User: The target is a response regulator receiver domain-containing protein from Pseudoduganella, possibly just one domain of it: MTLPLPRILVVDDNRDAADILAELLTLHGMTARAVYGGAEAIAFAALYEPHLVLLDLGMPEVDGYAVARALRSQPGNQPYIVALTAWDDVATQVRVREAGFNRHVAKPSSLPAILRIIGEHAKVAPDGARAEEPAAPPGGQPPVAG
The starting binder is an antibody Fv: VH: QVQLQESGPGLVKPSETLSLTCTVSGGSLNSAKIGWGWIRQPPGKGLEWIGSIYGGAYIEYNPSLKSRVTISVDTSKNQFSLKMNSMTAADTAVYYCARLIQRNIPFNPDAVSGRLDYWGQGTLVTVSS VL: QSALTQPPSVSGAPGQRVAISCTGSSANIGGGNDVHWYQQLPRTAPKLLIYGNSKRPSGVPDRFSGSQSGTSASLVITGLQPEDEADYFCQSTDSKTYAAVFGTGTKVTVL

Structure prediction before any mutation:
């Protein structure tokens, strides 16, 4: 029985960078999607339920730290979150850890480095259970009397 | 009980912008896994999805309409809106708003289910010309 | 965007069985995405009739049933009644975009 490939979410306000990385990951046999802002990432992650998130820190309005905190507060399985950072100073490392990131990768990110991190994490079996939705209500029409 | 109601002008001049609003009662626009969509139906023809907003922030558009459509949300009024630029006679249709329930399929992580379980009554928009 | 293919019309006498096919592709139904069905009575909004391939919302009679196999789905109406005369649309989801993909629609006529 082959384990499912991980679902990867790429979050970067640089649309071209996010799209290229998601496409390259898809060519390597993963399921990868890109979103381009923090609010969008939080909303989409609830639908997509990623196993791993590649998350740019420096986004306008809702930054990567806010996204990581929001994802950690969501119910269900917790993704592995990788910070994409231009800086590697001690203050950044502390903020990254405190926001709930698992790891960081320097920008510009190399594809081999990202694939190695994914490969190390992707050997974890996915959770088979997901949050269930309520049953569908009636379509807005009254029942037939009778 | 969720209810949706479309509002906006029923007549739009060619080349102008359509602006419609859907008012939602009995539900929150920001709920996780809940989408809110716009669908249209030209007279005597089928249904065409225009676009949807999920969780108050993630938006998908029909690629054939994307260049002239904007969907937005006003959470304080519990409303979401559609703007469609450059209207033509081909855009004459009944416009519906609807709630979209989105979920992943158990034990198939790449499969999804998205159903439209509450619909507004629809509003006819005529583009005269 | 590709539509799901349905026959334009089907007909039956009261009490008979009719079936409506819905054919998609690997991007939607064939990817394992659910199929939903909507009934649209004349001059009304569509109403959810079947969801999750085969489940009925509360208030939908059990003479409506749905199924899915491969890239196709089917809606079956048994014990056809005059009030079943309507347009029927299938709908699935594009796996990549989460776009709603509607079928072309089928008019059911009760003879």
How does it sit on the target?

Model: All structures here are computed rather than measured, as is every verdict on whether a mutation helps binding. Numbering is sequential along each chain, not an antibody scheme. Binder residues are marked heavy or light.

Heavy Y54, A57, Y58 and Q102 and light Y98 cover a target helix bearing A39, F44 and L47. Heavy K33, E60 and R115 form salt bridges with target E49, R33 and E133, respectively. CDR-H3 also reaches target P4, R7 and T31, and both chains meet the target's proline-rich tail.

User: What does heavy Q102H do in the first trial?

Model: Computed binding goes up. This CDR-H3 glutamine rests against target L47. Histidine keeps that contact and adds a hydrogen bond to the leucine's backbone, so a ring with polar atoms may suit the spot. This variant becomes the incumbent, the best design so far, on which the next mutation is made.

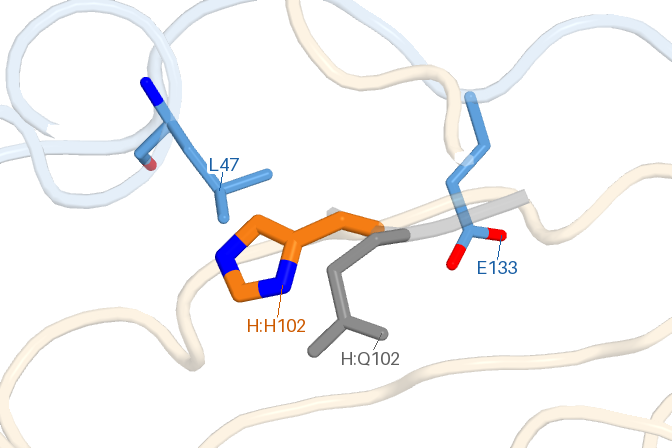
Heavy Q102H near target L47 and E133, with the old side chain gray, the new one orange and target residues blue. Throughout, dashed lines are the polar contacts of just the one model drawn; the text counts only contacts that most of the models share.

User: And light Y98R, in CDR-L3?

Model: It is a better predicted binder and takes over as incumbent. Tyrosine lies against target R33, F44 and L47. Arginine holds on to F44 but puts a positive charge near R33, which loses its hydrogen bond to heavy Y58 and its salt bridge to heavy E60. These contacts do not explain the gain.

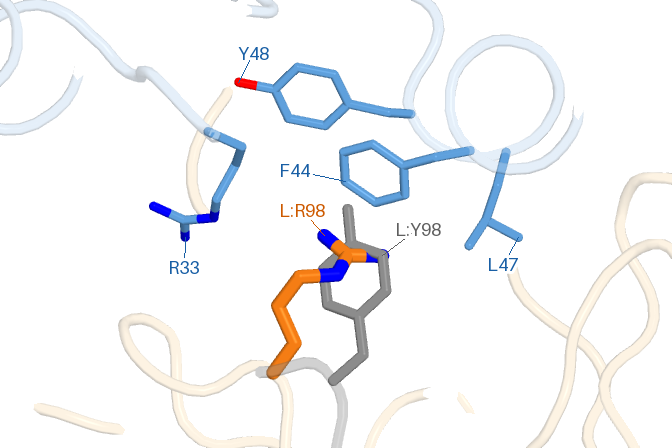
Light Y98R with target R33, F44, L47 and Y48.

User: What about heavy P106R?

Model: Computed binding drops sharply. The CDR-H3 proline sits against target D127, which arginine only grazes despite its opposite charge. Heavy P109 also loses target P4, and heavy D110 loses target T31, suggesting that proline's rigidity positions the loop.

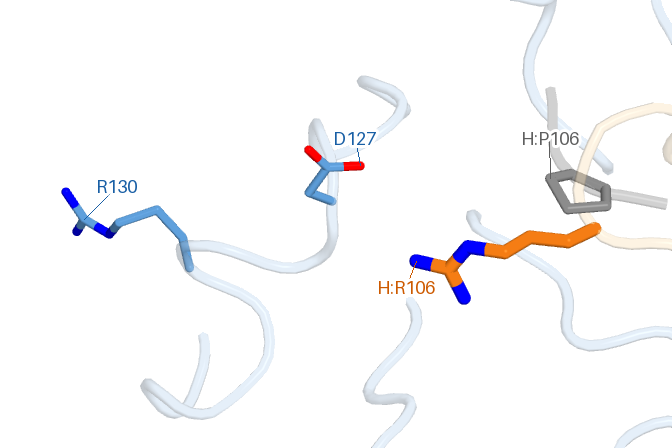
Heavy P106R beside target D127 and R130.

User: How does heavy I105G fare?

Model: It is a much poorer predicted binder. The isoleucine has no stable target contact, yet with glycine, which just brushes target E49, the antibody adopts a different pose. The bulky side chain may support the shape of CDR-H3.

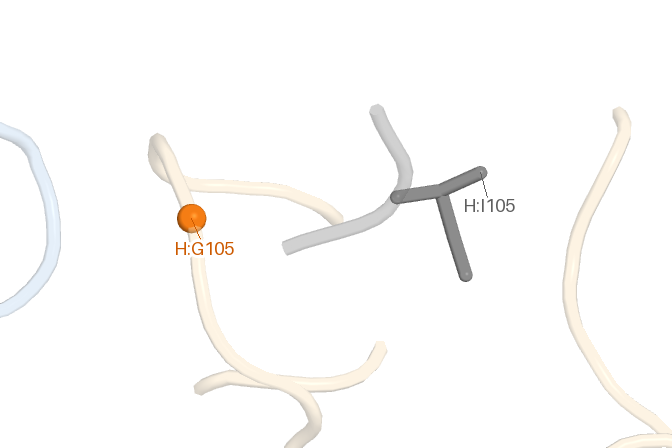
Heavy I105G, with the old binder laid onto the new pose and no target residue close enough to draw.

User: What happens with heavy I101A?

Model: Computed binding is about level, so the incumbent stays. Alanine gives up isoleucine's contact with target P134, and hydrogen bonds from heavy N104 and D110 disappear. Heavy Y58 and E60 regain target R33, however, which may offset the losses.

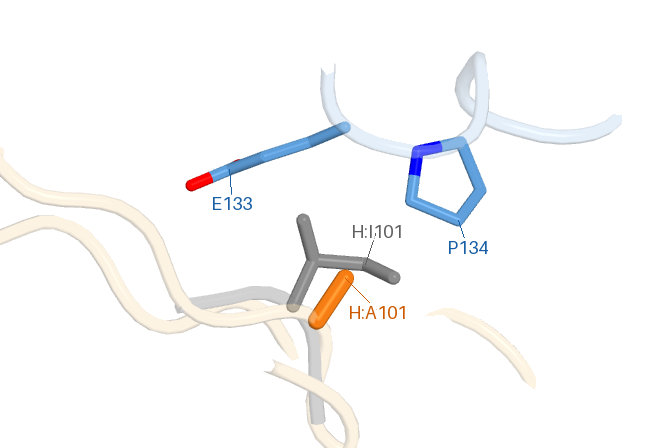
Heavy I101A with target E133 and P134.

User: And heavy I101V together with heavy G114V?

Model: Computed binding rises, and both mutations enter the incumbent. Valine at heavy 101 preserves the nonpolar contact with target P134, while heavy 114 has no lasting target contact before or after. Replacing glycine might stiffen CDR-H3, but neither mutation can be credited alone.

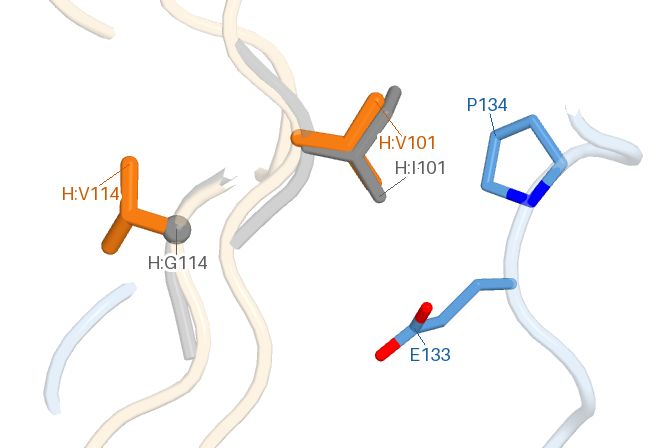
Heavy I101V and G114V with target E133 and P134.

User: What comes of heavy P109R with heavy D110L?

Model: Predicted binding hardly moves, and the pair is not kept. Proline's contacts with target P4, R7 and T31 give way to arginine lying against target L5 and hydrogen bonding to its backbone. Leucine still touches T31 but cannot make aspartate's hydrogen bond. This edge seems to accept different chemistries.

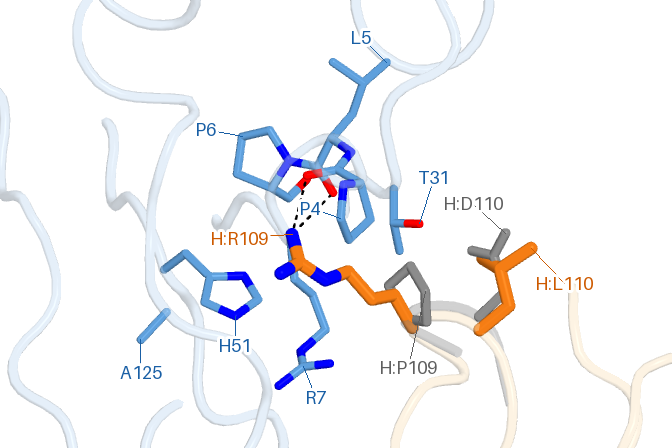
Heavy P109R and D110L near target P4, L5, R7 and T31.

User: What does heavy H102M do?

Model: Computed binding goes down steeply. Both side chains contact target L47, and the only other difference is that light R98 comes close to the like-charged target R33. Since histidine beats both glutamine and methionine, its compact ring may matter, though the contacts leave the size of the drop unexplained.

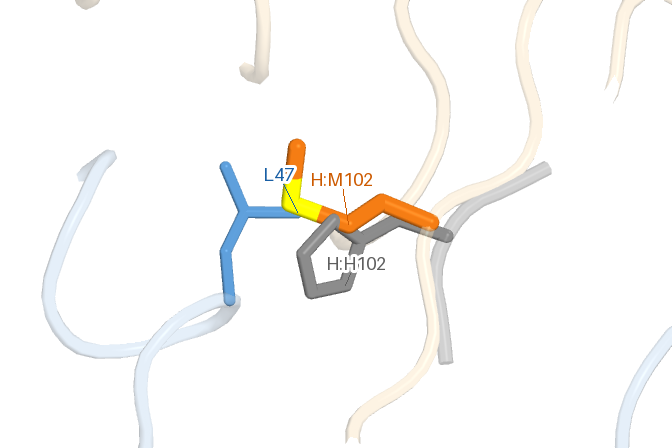
Heavy H102M against target L47.

User: And heavy A57P, in CDR-H2?

Model: The result is a far poorer predicted binder. Alanine and proline both rest on target A39, so the contacts offer no reason. Proline restricts the backbone and removes its amide hydrogen, which this turn may not tolerate.

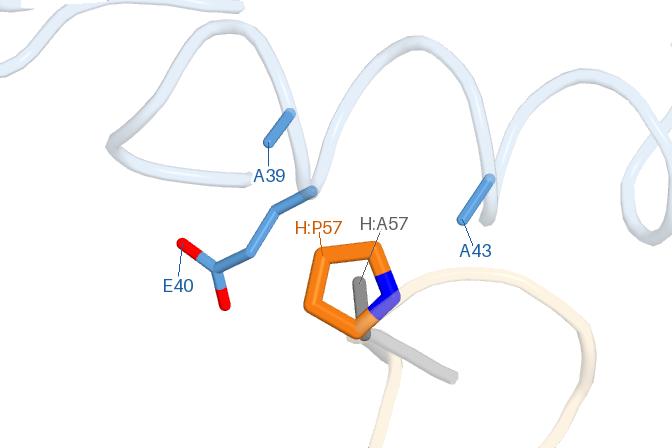
Heavy A57P with target A39, E40 and A43.

User: How about heavy G55D?

Model: Computed binding falls a long way. Glycine lightly touches target A43, and with aspartate no reliable pose emerges. There is probably little room for a charged side chain against this nonpolar face of the helix.

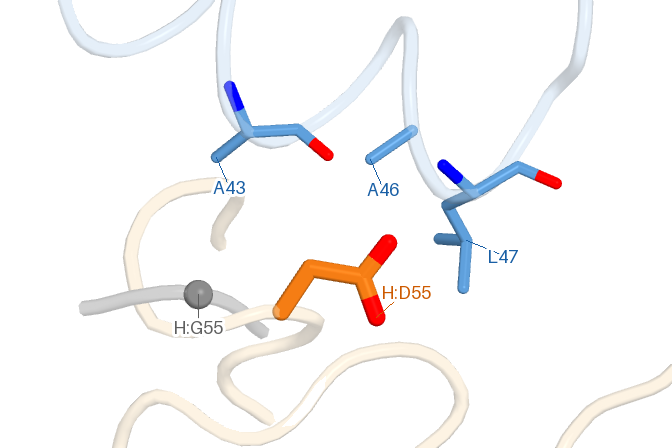
Heavy G55D laid onto the earlier design's pose, near target A43, A46 and L47.

User: What does heavy D110G change?

Model: Predicted binding holds roughly steady, leaving the incumbent in place. Aspartate touches and hydrogen bonds to target T31, whereas glycine scarcely reaches it and the pose moves somewhat. That hydrogen bond again looks dispensable.

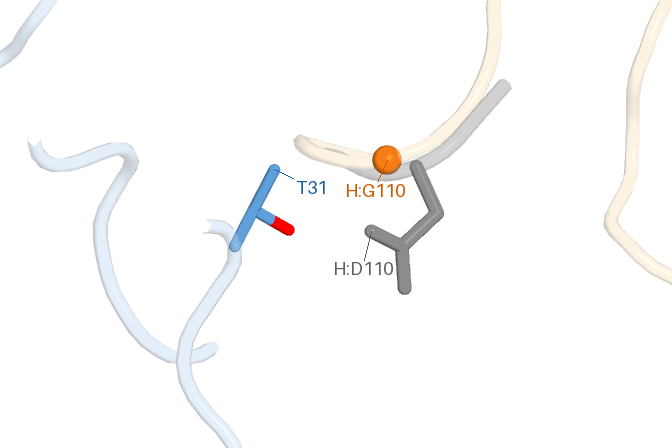
Heavy D110G beside target T31.

User: And heavy Y58T combined with heavy Y118E?

Model: Computed binding goes down heavily. Heavy Y58 spans target V35, E40, A43, F44 and L47, of which threonine retains only F44. Glutamate at heavy 118 loses tyrosine's contact with target P137. The pose shifts, and heavy R115 lets go of target E133 and P134. Losing aromatic surface is a plausible cause, but either mutation could be responsible.

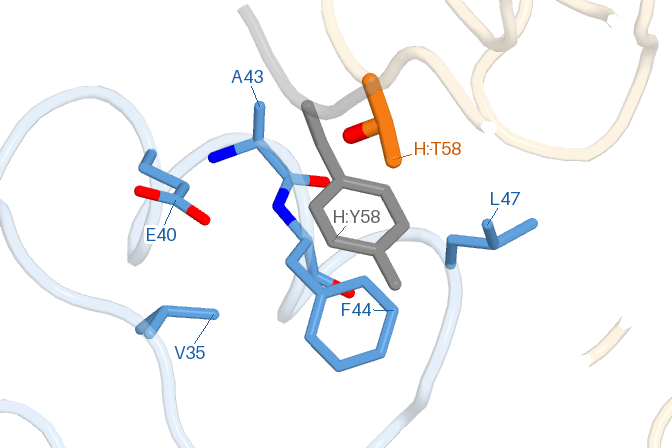
Heavy Y58T with target V35, E40, A43, F44 and L47.

User: What about light P57W, in CDR-L2?

Model: It is neither a better nor a poorer predicted binder, and is not adopted. Proline skims target A136, P137 and G139, while tryptophan finds no consistent contact. The pose adjusts, and heavy R103, R115 and D117 each lose a contact with the tail, so some of that grip appears expendable.

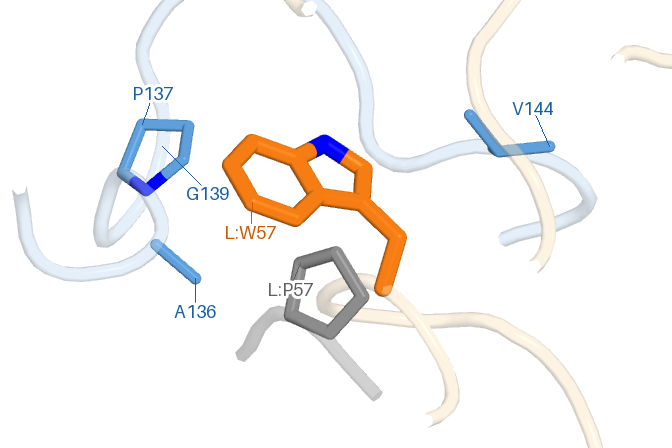
Light P57W near target A136, P137, G139 and V144.

User: How does heavy F107V turn out?

Model: Computed binding is essentially unchanged, and the incumbent stands. Phenylalanine only grazes target P4 and P126, and valine makes no regular contact. This CDR-H3 ring apparently contributes little.

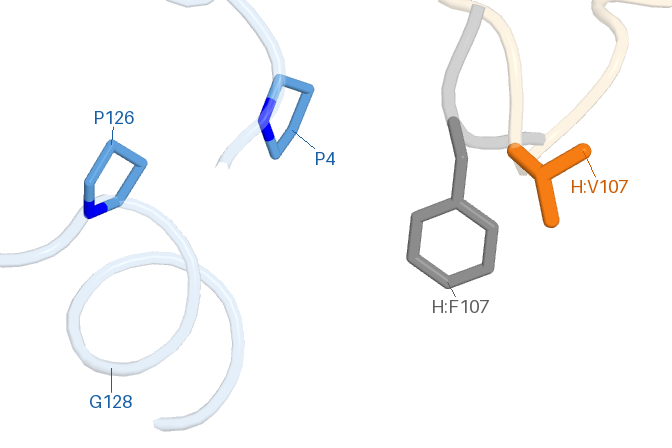
Heavy F107V with target P4, P126 and G128.

User: And light R98M?

Model: This is a poorer predicted binder. In the incumbent, arginine lies against target R33 and F44, as methionine does. Heavy Y58 regains its hydrogen bond to R33 and heavy N104 picks up target R130, but the backbone of light S95 loses its hydrogen bond to R33. Arginine may help arrange CDR-L3 around that residue.

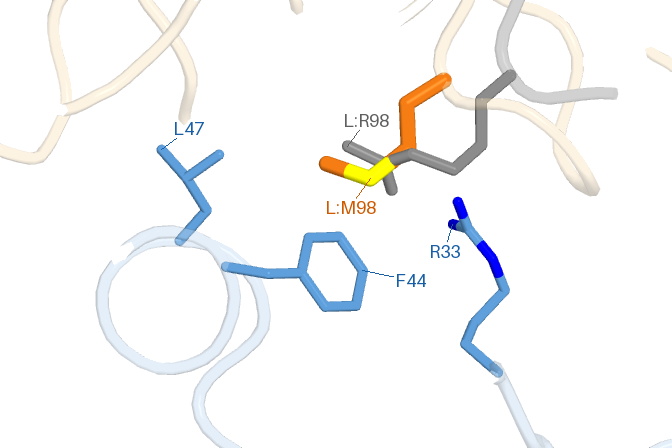
Light R98M with target R33, F44 and L47.

User: What about light R98F?

Model: Computed binding goes down, this time by a large margin. Phenylalanine also contacts target R33 and F44, with the same exchange of the light S95 hydrogen bond for that of heavy Y58. Arginine outdoes tyrosine, methionine and phenylalanine, which suggests that covering F44 is not enough and that a long, charged side chain fits better.

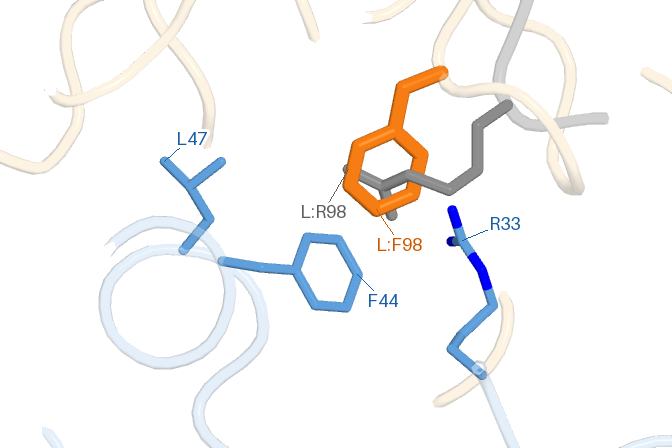
Light R98F with target R33, F44 and L47.

User: What happens with heavy Y58R plus heavy R115G?

Model: The variant is a much poorer predicted binder, with no dependable pose. It gives up tyrosine's broad contact around target F44, along with arginine's salt bridge to target E133 and hydrogen bond to the backbone of target P134. Both losses could matter, and this trial cannot separate them.

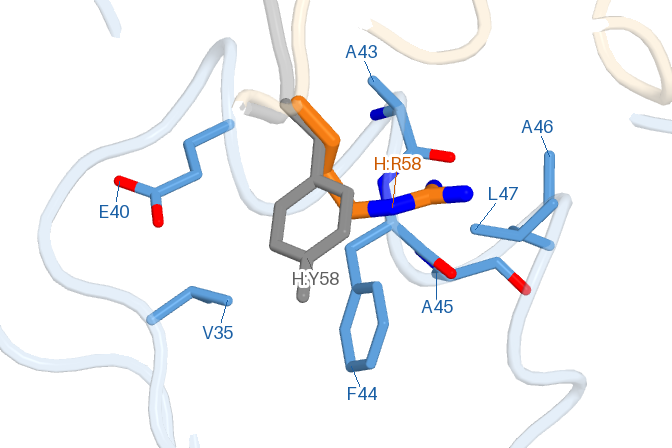
Heavy Y58R laid onto the earlier design's pose, near target V35, E40, A43, F44 and L47.

User: Which design is best overall?

Model: The one carrying heavy I101V, Q102H and G114V with light Y98R. It is a far better predicted binder than the start, and its modelled interface is moderately confident.
Its sequence is: VH: QVQLQESGPGLVKPSETLSLTCTVSGGSLNSAKIGWGWIRQPPGKGLEWIGSIYGGAYIEYNPSLKSRVTISVDTSKNQFSLKMNSMTAADTAVYYCARLVHRNIPFNPDAVSVRLDYWGQGTLVTVSS VL: QSALTQPPSVSGAPGQRVAISCTGSSANIGGGNDVHWYQQLPRTAPKLLIYGNSKRPSGVPDRFSGSQSGTSASLVITGLQPEDEADYFCQSTDSKTRAAVFGTGTKVTVL

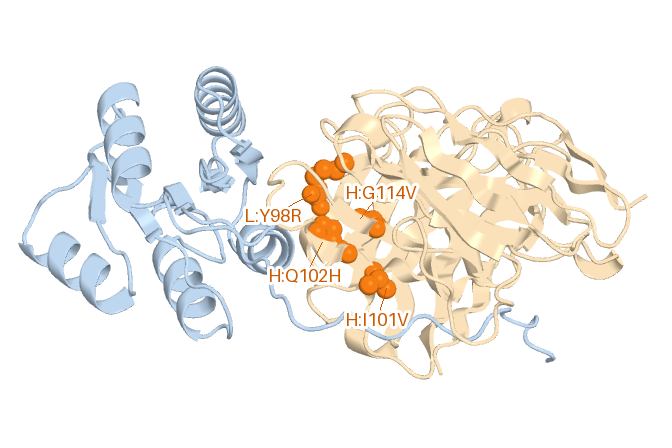
The whole final complex, with the target pale blue, the binder pale orange and side chains that differ from the start as orange spheres.

User: So what does this target want from a binder?

Model: The predictions favor close cover of the target helix from A39 to L47, with small residues at heavy 55 and 57, histidine at heavy 102, and probably tyrosine at heavy 58, though that was changed only in pairs. They prefer arginine at light 98, against target R33 and F44, even with a like charge nearby. The best model also has heavy K33 paired with target E49, and heavy R103 and R115 with target E133, but these bridges were not tested individually.

In CDR-H3, they favor keeping heavy I105 and P106, which may shape the loop, and the valine pair at heavy 101 and 114. Heavy 107, 109 and 110 and light 57 look more forgiving. They argue against aspartate at heavy 55, proline at heavy 57, methionine at heavy 102, and purely hydrophobic replacements at light 98.